Nanobody edits against an antibiotic biosynthesis monooxygenase

The target is an antibiotic biosynthesis monooxygenase from Gammaproteobacteria: MLTIIARPTVDPTQLEKVKAAMLELVMQSRQEEGCLFYELHQDKQQSNRFVFVETWQNKALWKQHMEGEAIRTFNEKISGAIIGFELQEMTKIA

The starting nanobody, numbered sequentially along its chain, is: QVQLVETGGGLVQPGGSLRLSCTASGFDDIIYRFTWYRQAPGKQRELVAVIASIFDYINYTDSVRGRFTISRDNTKNMVYLQMNSLKPEDTAVYYCNVNDDDSWGQGTQVTVSS

Here is the predicted structure of the unmutated complex.
Amino acid sequence: MLTIIARPTVDPTQLEKVKAAMLELVMQSRQEEGCLFYELHQDKQQSNRFVFVETWQNKALWKQHMEGEAIRTFNEKISGAIIGFELQEMTKIA
Amino acid sequence: QVQLVETGGGLVQPGGSLRLSCTASGFDDIIYRFTWYRQAPGKQRELVAVIASIFDYINYTDSVRGRFTISRDNTKNMVYLQMNSLKPEDTAVYYCNVNDDDSWGQGTQVTVSS
Repeated sequence: MLTIIARPTVDPTQLEKVKAAMLELVMQSRQEEGCLFYELHQDKQQSNRFVFVETWQNKALWKQHMEGEAIRTFNEKISGAIIGFELQEMTKIA
Repeated sequence: QVQLVETGGGLVQPGGSLRLSCTASGFDDIIYRFTWYRQAPGKQRELVAVIASIFDYINYTDSVRGRFTISRDNTKNMVYLQMNSLKPEDTAVYYCNVNDDDSWGQGTQVTVSS
């Protein structure tokens, strides 16, 4: 099982557009093969910082998601609006 | 094994343009982070531009923003750095890197001088 933690920082001037696109991405991703868990969290103090928490059956299915239509559509909608990010691939140990 | 080859450097006058190319192999071509770095004599290597598959993320160091454009051609496994409005302070050896791998190419020299 693969856990993905993705932490985008959003251009504050485009926040509502990007948040709407992120919510749509969550809904679409939950329907994909191998997606076991997919959540979006917004930082309470810096509202332009978000965390995706994802669990995938394996890395191959996560790579398939990254090539998929949901990601492609999302990237088109948010083009240029992400001003930073971090990503961690993790193993769930508890 | 990651292999990187940088090309396209040269001597140009201030205000000129160059297009650098990076050919890369031996990495995962779906999940990637390409970075152009530069190193002037006697200085540490510094980040210039980033392109990543995650979030279709692109970013630049402040001194080149609006003058340099990073891009990738997935069909040719090539990453480019279009450098416009070049200044003498852009003089350096330019390196590309993928996924913070320890492998480096020879770099390509860019010299901006009248």

All structures and binding outcomes here are computed predictions, not measurements.

Design 1. The paired binder edits Ile30Lys and Phe55Trp are predicted to be severely damaging relative to the starting nanobody, the initial template. There, Ile30 in CDR1 rests against target Glu67, and Phe55 in CDR2 sits among target Pro8, Phe52, Phe74, Ile82 and Phe85. The edited binder cannot be placed reliably, so its contacts are unknown and neither edit can be singled out.

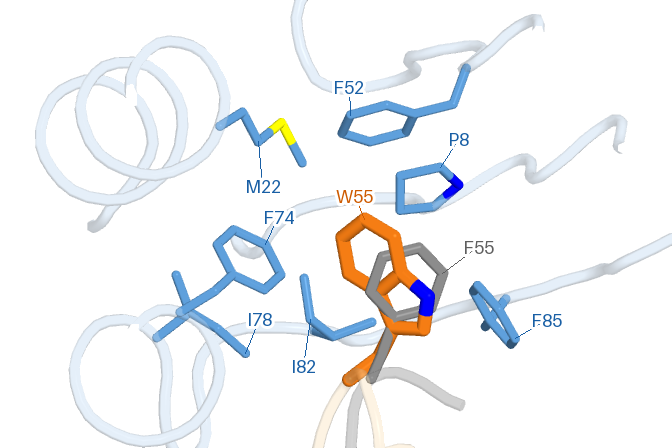
Phe55Trp near target Pro8, Phe52, Phe74 and Phe85, with the old side chain gray, the new one orange and target residues blue. These views use one predicted model apiece and draw its polar contacts as dashes; the text counts only contacts that most of the models share.

Design 2. Phe55Leu alone scores far below the template. Again no dependable binding arrangement emerges. Leucine is hydrophobic but smaller than phenylalanine, which suggests that the target's aromatic-rich pocket needs more than nonpolar character.

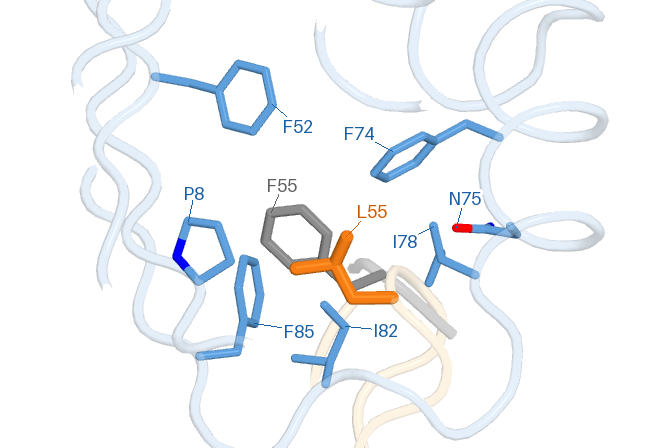
Phe55Leu with target Pro8, Phe52, Phe74, Ile82 and Phe85.

Design 3. Ile30Tyr is computed to be favorable and becomes the template. Where isoleucine reached only target Glu67, tyrosine lies against Lys63, Met66 and Glu67, a helical surface whose long side chains can plausibly support a ring. Other contacts shift too. Binder Asp29 gains a salt bridge to target Lys59, Tyr32 meets target Leu87, and Ser53 forms a backbone hydrogen bond with target Asn75. Binder Asp28 loses its salt bridge to target Lys63, and Ile31 leaves target Trp62. The benefit may therefore partly reflect a resettled interface.

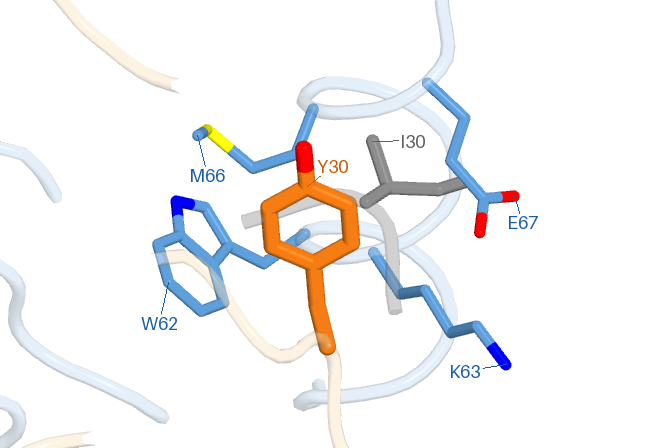
Ile30Tyr with target Trp62, Lys63, Met66 and Glu67, the old binder laid onto the new pose.

Design 4. Phe55Leu with Asp56Asn is computed to be strongly unfavorable. Leu55 keeps target Phe74, Ile82 and Phe85 and adds Ile78, but misses Ala6, Pro8 and Phe52, which the ring reaches in this template. Asn56 exchanges the aspartate's hydrogen bond with target Ser79 for one to the backbone of target Asn75. Given design 2, an underfilled pocket is the likelier cause.

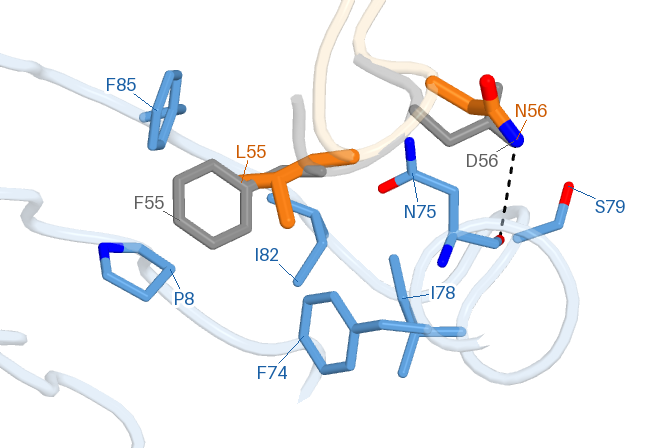
Phe55Leu and Asp56Asn with target Pro8, Phe74, Asn75, Ser79 and Phe85.

Design 5. Arg33Glu is predicted to be tolerated, scoring level with the template, which is retained. The CDR1 arginine leans on target Phe85, whereas glutamate only grazes it. Neither that contact nor the positive charge appears important.

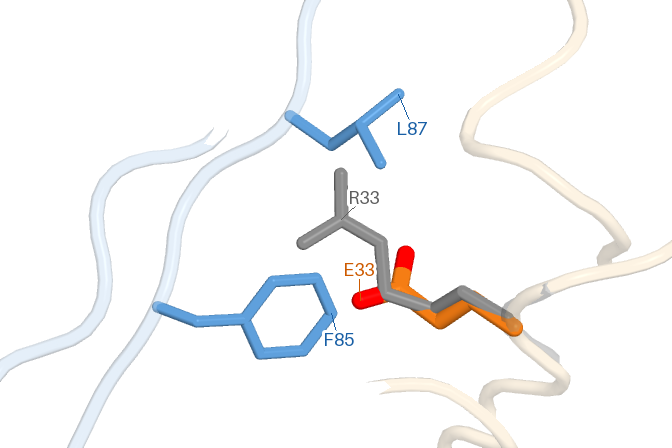
Arg33Glu beside target Phe85 and Leu87.

Design 6. Arg33Lys with Asp56Ala scores above the template, and both edits are carried forward. Lys33 makes little contact with target Phe85, which binder Tyr32 now touches. Ala56 gives up the hydrogen bond to target Ser79, but fits against Asn75 and Ser79 and forms a backbone hydrogen bond with Asn75. A small, uncharged side chain may sit more easily against this helix end, although the two edits are not tested separately.

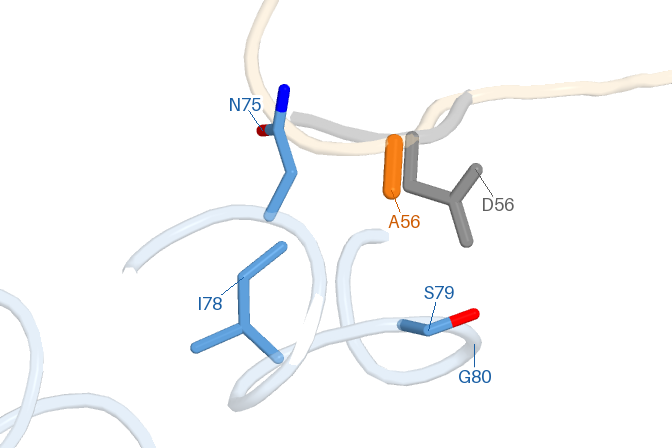
Asp56Ala with target Asn75, Ile78, Ser79 and Gly80.

Design 7. Tyr30Lys combined with Ser53Ala is predicted to be highly damaging. Lys30 forms a salt bridge with target Glu67 and keeps Lys63, but loses Trp62 and Met66, both of which the tyrosine covers in this template. Binder Tyr32 also leaves target Phe85, while Asp28 gains a backbone hydrogen bond with target Lys63. Ala53 preserves the backbone bond to target Asn75. The new charge pair may be poor compensation for lost nonpolar contact, though Ser53Ala could contribute.

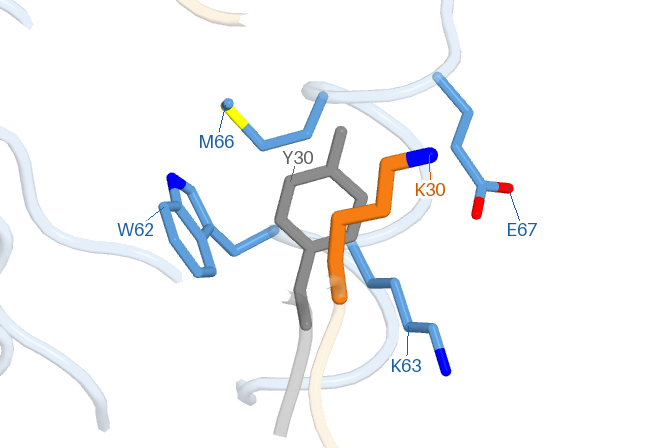
Tyr30Lys with target Trp62, Lys63, Met66 and Glu67.

Design 8. Ser53Lys is computed to be unfavorable. The backbone hydrogen bond from this CDR2 position to target Asn75 persists, so the contacts do not explain the result. A long, charged side chain may be awkward to accommodate here.

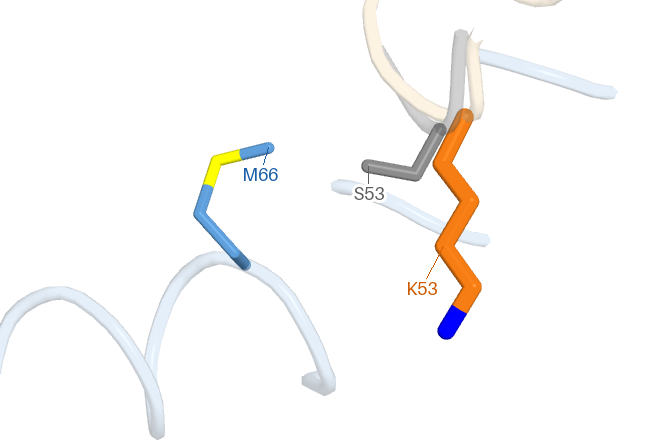
Ser53Lys near target Met66.

Design 9. Phe55Trp, now on its own, scores below the template. Tryptophan touches the same target residues as phenylalanine and keeps the backbone bond to Asn75, but neighboring binder Ala56 loses its own bond to that residue. The larger ring probably fits at the cost of nudging the loop.

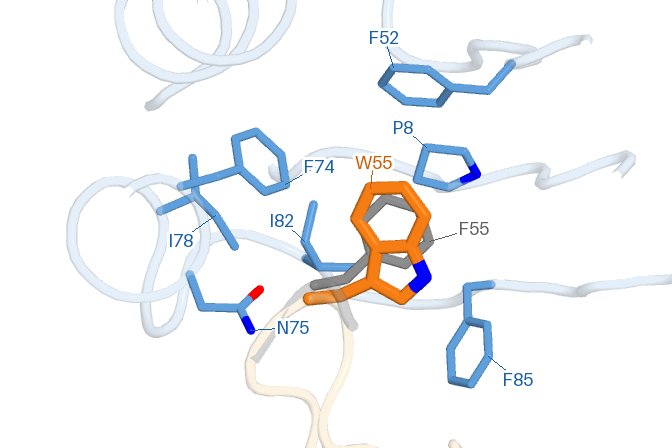
Phe55Trp with target Pro8, Phe52, Phe74, Asn75 and Phe85.

Design 10. Together, Tyr57Phe and Asn99Phe are predicted to be damaging. Phe57 in CDR2 covers target Ile82, Ile83, Gly84 and Phe85 just as tyrosine does, and position 99 in CDR3 only brushes target Glu89 before and after. These unchanged contacts leave open whether the missing hydroxyl or the added CDR3 ring is responsible.

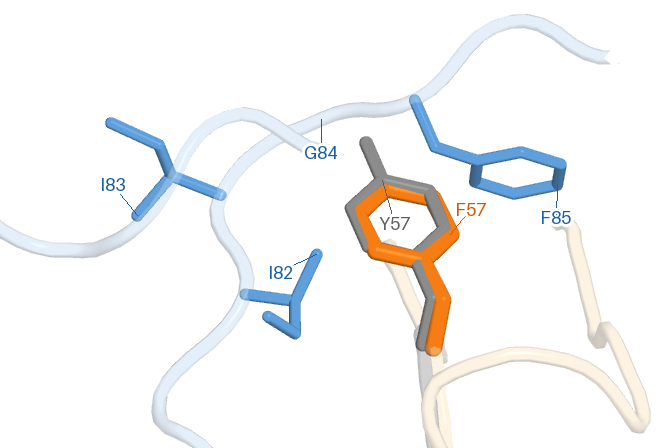
Tyr57Phe along target Ile82, Ile83, Gly84 and Phe85.

Design 11. Ala56Gly scores below the template. Alanine nestles against target Asn75 and Ser79 and bonds to Asn75 through the backbone, whereas glycine makes only faint contact with Asn75 and Ile78. The methyl group seems to provide useful packing and may also limit loop flexibility.

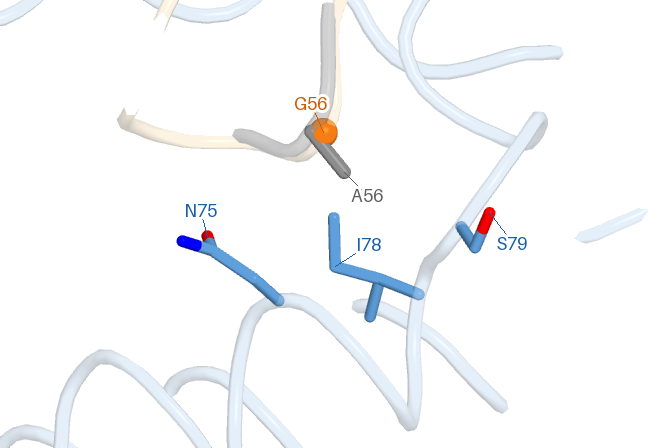
Ala56Gly with target Asn75, Ile78 and Ser79.

Design 12. The reversion Tyr30Ile is computed to be unfavorable. Isoleucine here reaches the same target residues as tyrosine, Trp62, Lys63, Met66 and Glu67, but binder Tyr32 loses target Phe85. The ring's advantage may lie in covering this surface more fully and in positioning the rest of CDR1.

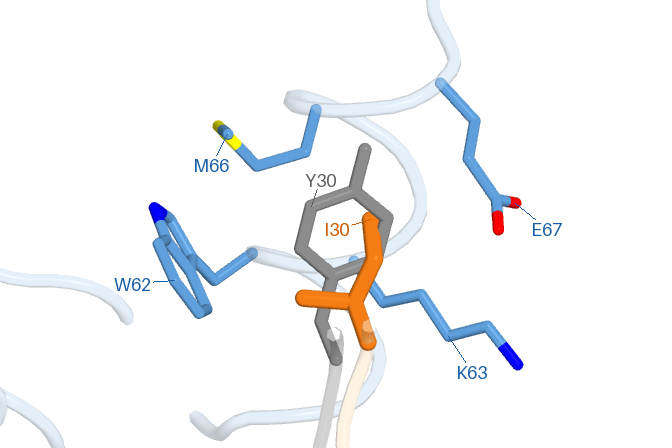
Tyr30Ile with target Trp62, Lys63, Met66 and Glu67.

Design 13. Asp28Pro with Asp29Gly is predicted to be tolerated, with no gain, and is not adopted. Position 28 stays at the fringe of target Lys59. Gly29 loses the salt bridge to Lys59 but also removes a negative charge from beside target Glu89, and these effects may offset each other.

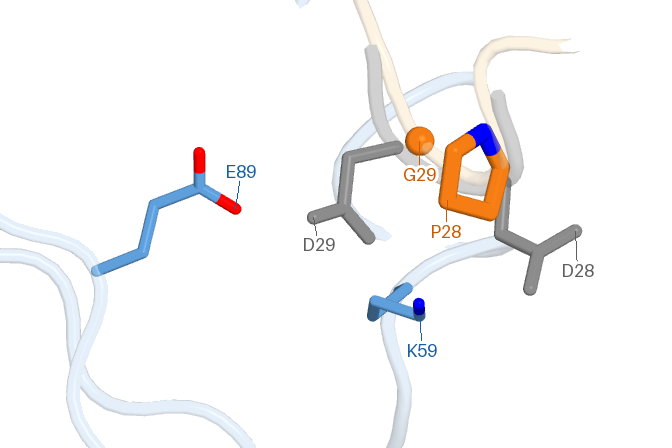
Asp28Pro and Asp29Gly near target Lys59 and Glu89.

Design 14. Asp28Gln scores about the same as the template, which stays in place. The aspartate only skims target Lys59 and glutamine finds no lasting partner, consistent with a peripheral position.

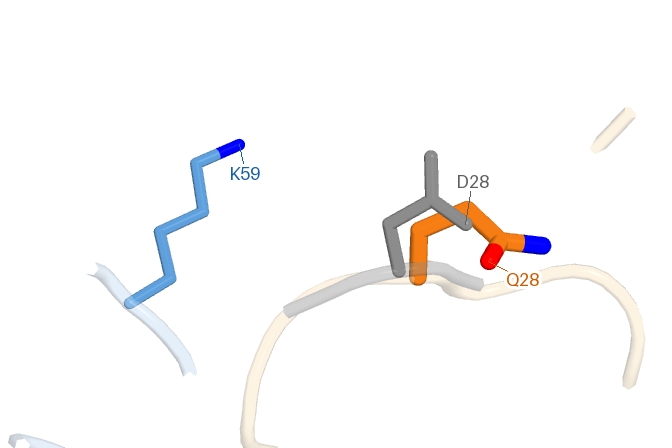
Asp28Gln near target Lys59.

Design 15. Tyr57Asn is computed to be strongly unfavorable. Asparagine hydrogen-bonds to the backbone of target Ile82 and still touches Phe85, but no longer covers Ile82, Ile83 and Gly84. The polar bond apparently cannot replace a broad ring lying along this strand.

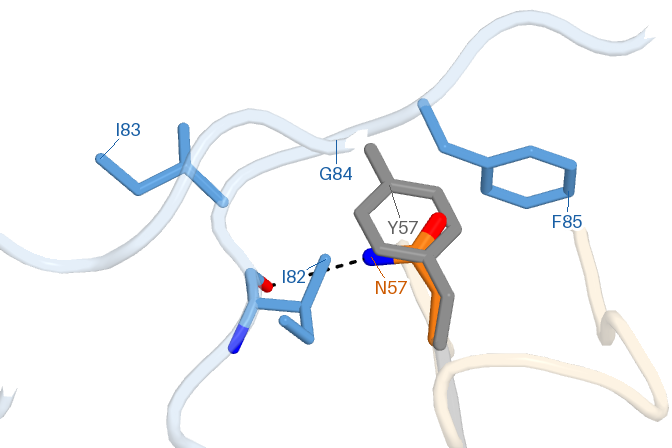
Tyr57Asn along target Ile82, Ile83, Gly84 and Phe85.

Design 16. The combination of Tyr30Leu and Phe55Val scores far below the template. Leu30 retains the tyrosine's partners, but Val55 keeps only Ile82 and Phe85 of the target pocket, along with the backbone bond to Asn75. Binder Ile54 gains a backbone bond with target Asn75, while Ala56 loses its hold there and Tyr32 leaves target Phe85. Both edits remove rings where aliphatic replacements have already scored lower, so both may contribute.

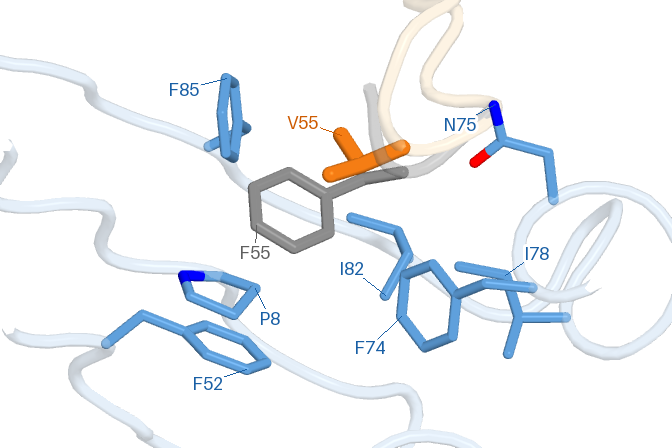
Phe55Val with target Pro8, Phe52, Phe74, Ile82 and Phe85.

Design 17. Tyr32Trp is predicted to be damaging. Tyrosine rests on target Phe85 and Leu87, whereas tryptophan holds no stable contact. CDR1 rearranges: binder Tyr30 trades target Met66 for packing and a hydrogen bond with Lys59, Ile31 meets target Trp62, and Asp29 moves away from target Lys59 and Glu89. The larger ring probably does not fit the space tyrosine occupies.

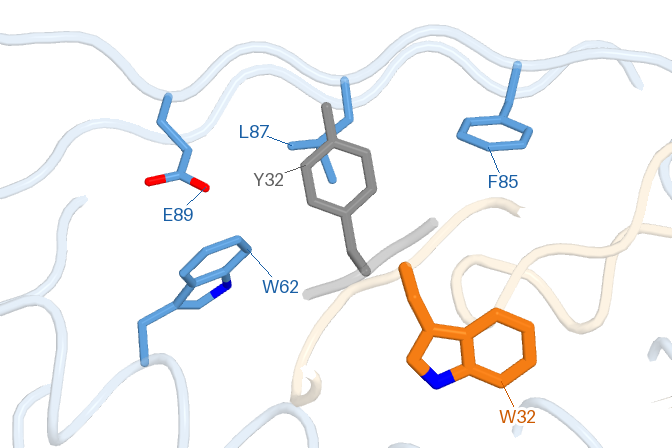
Tyr32Trp with target Trp62, Phe85, Leu87 and Glu89.

Design 18. Tyr57Asp is computed to be highly unfavorable. Aspartate keeps none of the ring's contacts with target Ile82 through Phe85, suggesting that a short, charged side chain is ill suited to this largely nonpolar stretch. CDR1 also shifts, with binder Asp29 losing its salt bridge to target Lys59, Asp28 bonding to Lys59 instead, and Asp29 and Tyr30 contacting target Glu89.

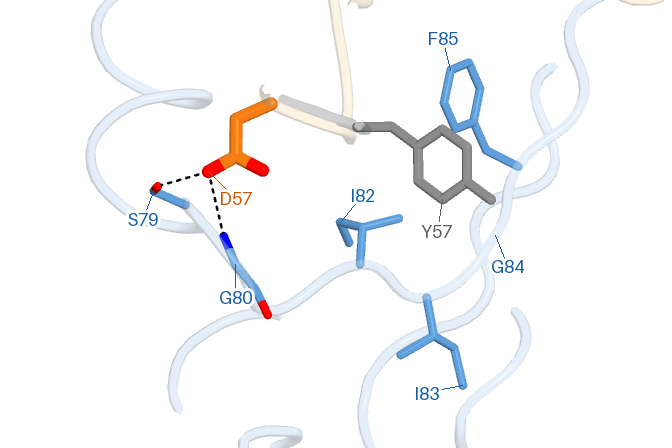
Tyr57Asp with target Ser79, Gly80, Ile82, Ile83, Gly84 and Phe85.

Design 6 is the best overall, carrying Ile30Tyr, Arg33Lys and Asp56Ala. It scores far above the starting nanobody, and its interface is predicted with moderate confidence.

Its sequence is: QVQLVETGGGLVQPGGSLRLSCTASGFDDYIYKFTWYRQAPGKQRELVAVIASIFAYINYTDSVRGRFTISRDNTKNMVYLQMNSLKPEDTAVYYCNVNDDDSWGQGTQVTVSS

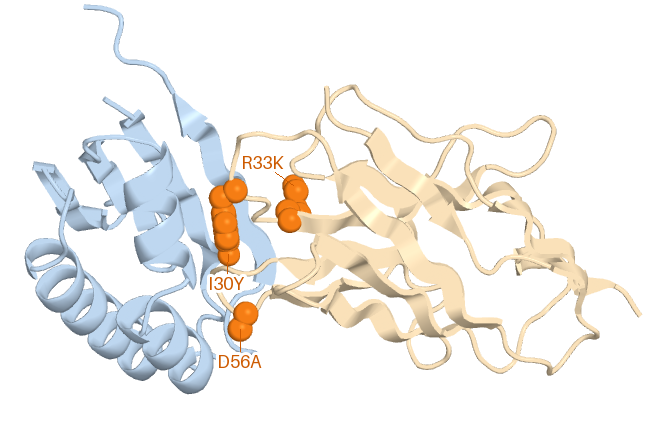
The final complex, with the target pale blue, the binder pale orange and the side chains that differ from the start as orange spheres.

The predictions favor a binder that presents well-fitted aromatic rings to this target. CDR2 supplies phenylalanine at 55 for the pocket of target Ala6, Pro8, Phe52, Phe74, Ile82 and Phe85, and tyrosine at 57 along target Ile82 to Phe85. Binder Ala52 and Ile54, both untested, add nonpolar contact around target Phe85. In CDR1, tyrosine is favored at 30, against target Trp62, Lys63, Met66 and Glu67, and at 32, against target Phe85 and Leu87. Small residues, serine at 53 and alanine at 56, suit the loop whose backbone bonds engage target Asn75.

The predictions disfavor aliphatic replacements at binder positions 30 and 55, tryptophan at 32 or 55, lysine at 53, glycine at 56 and short polar side chains at 57. Positions 28, 29 and 33 appear permissive, and no design that trades a ring for a salt bridge or hydrogen bond is predicted to bind better.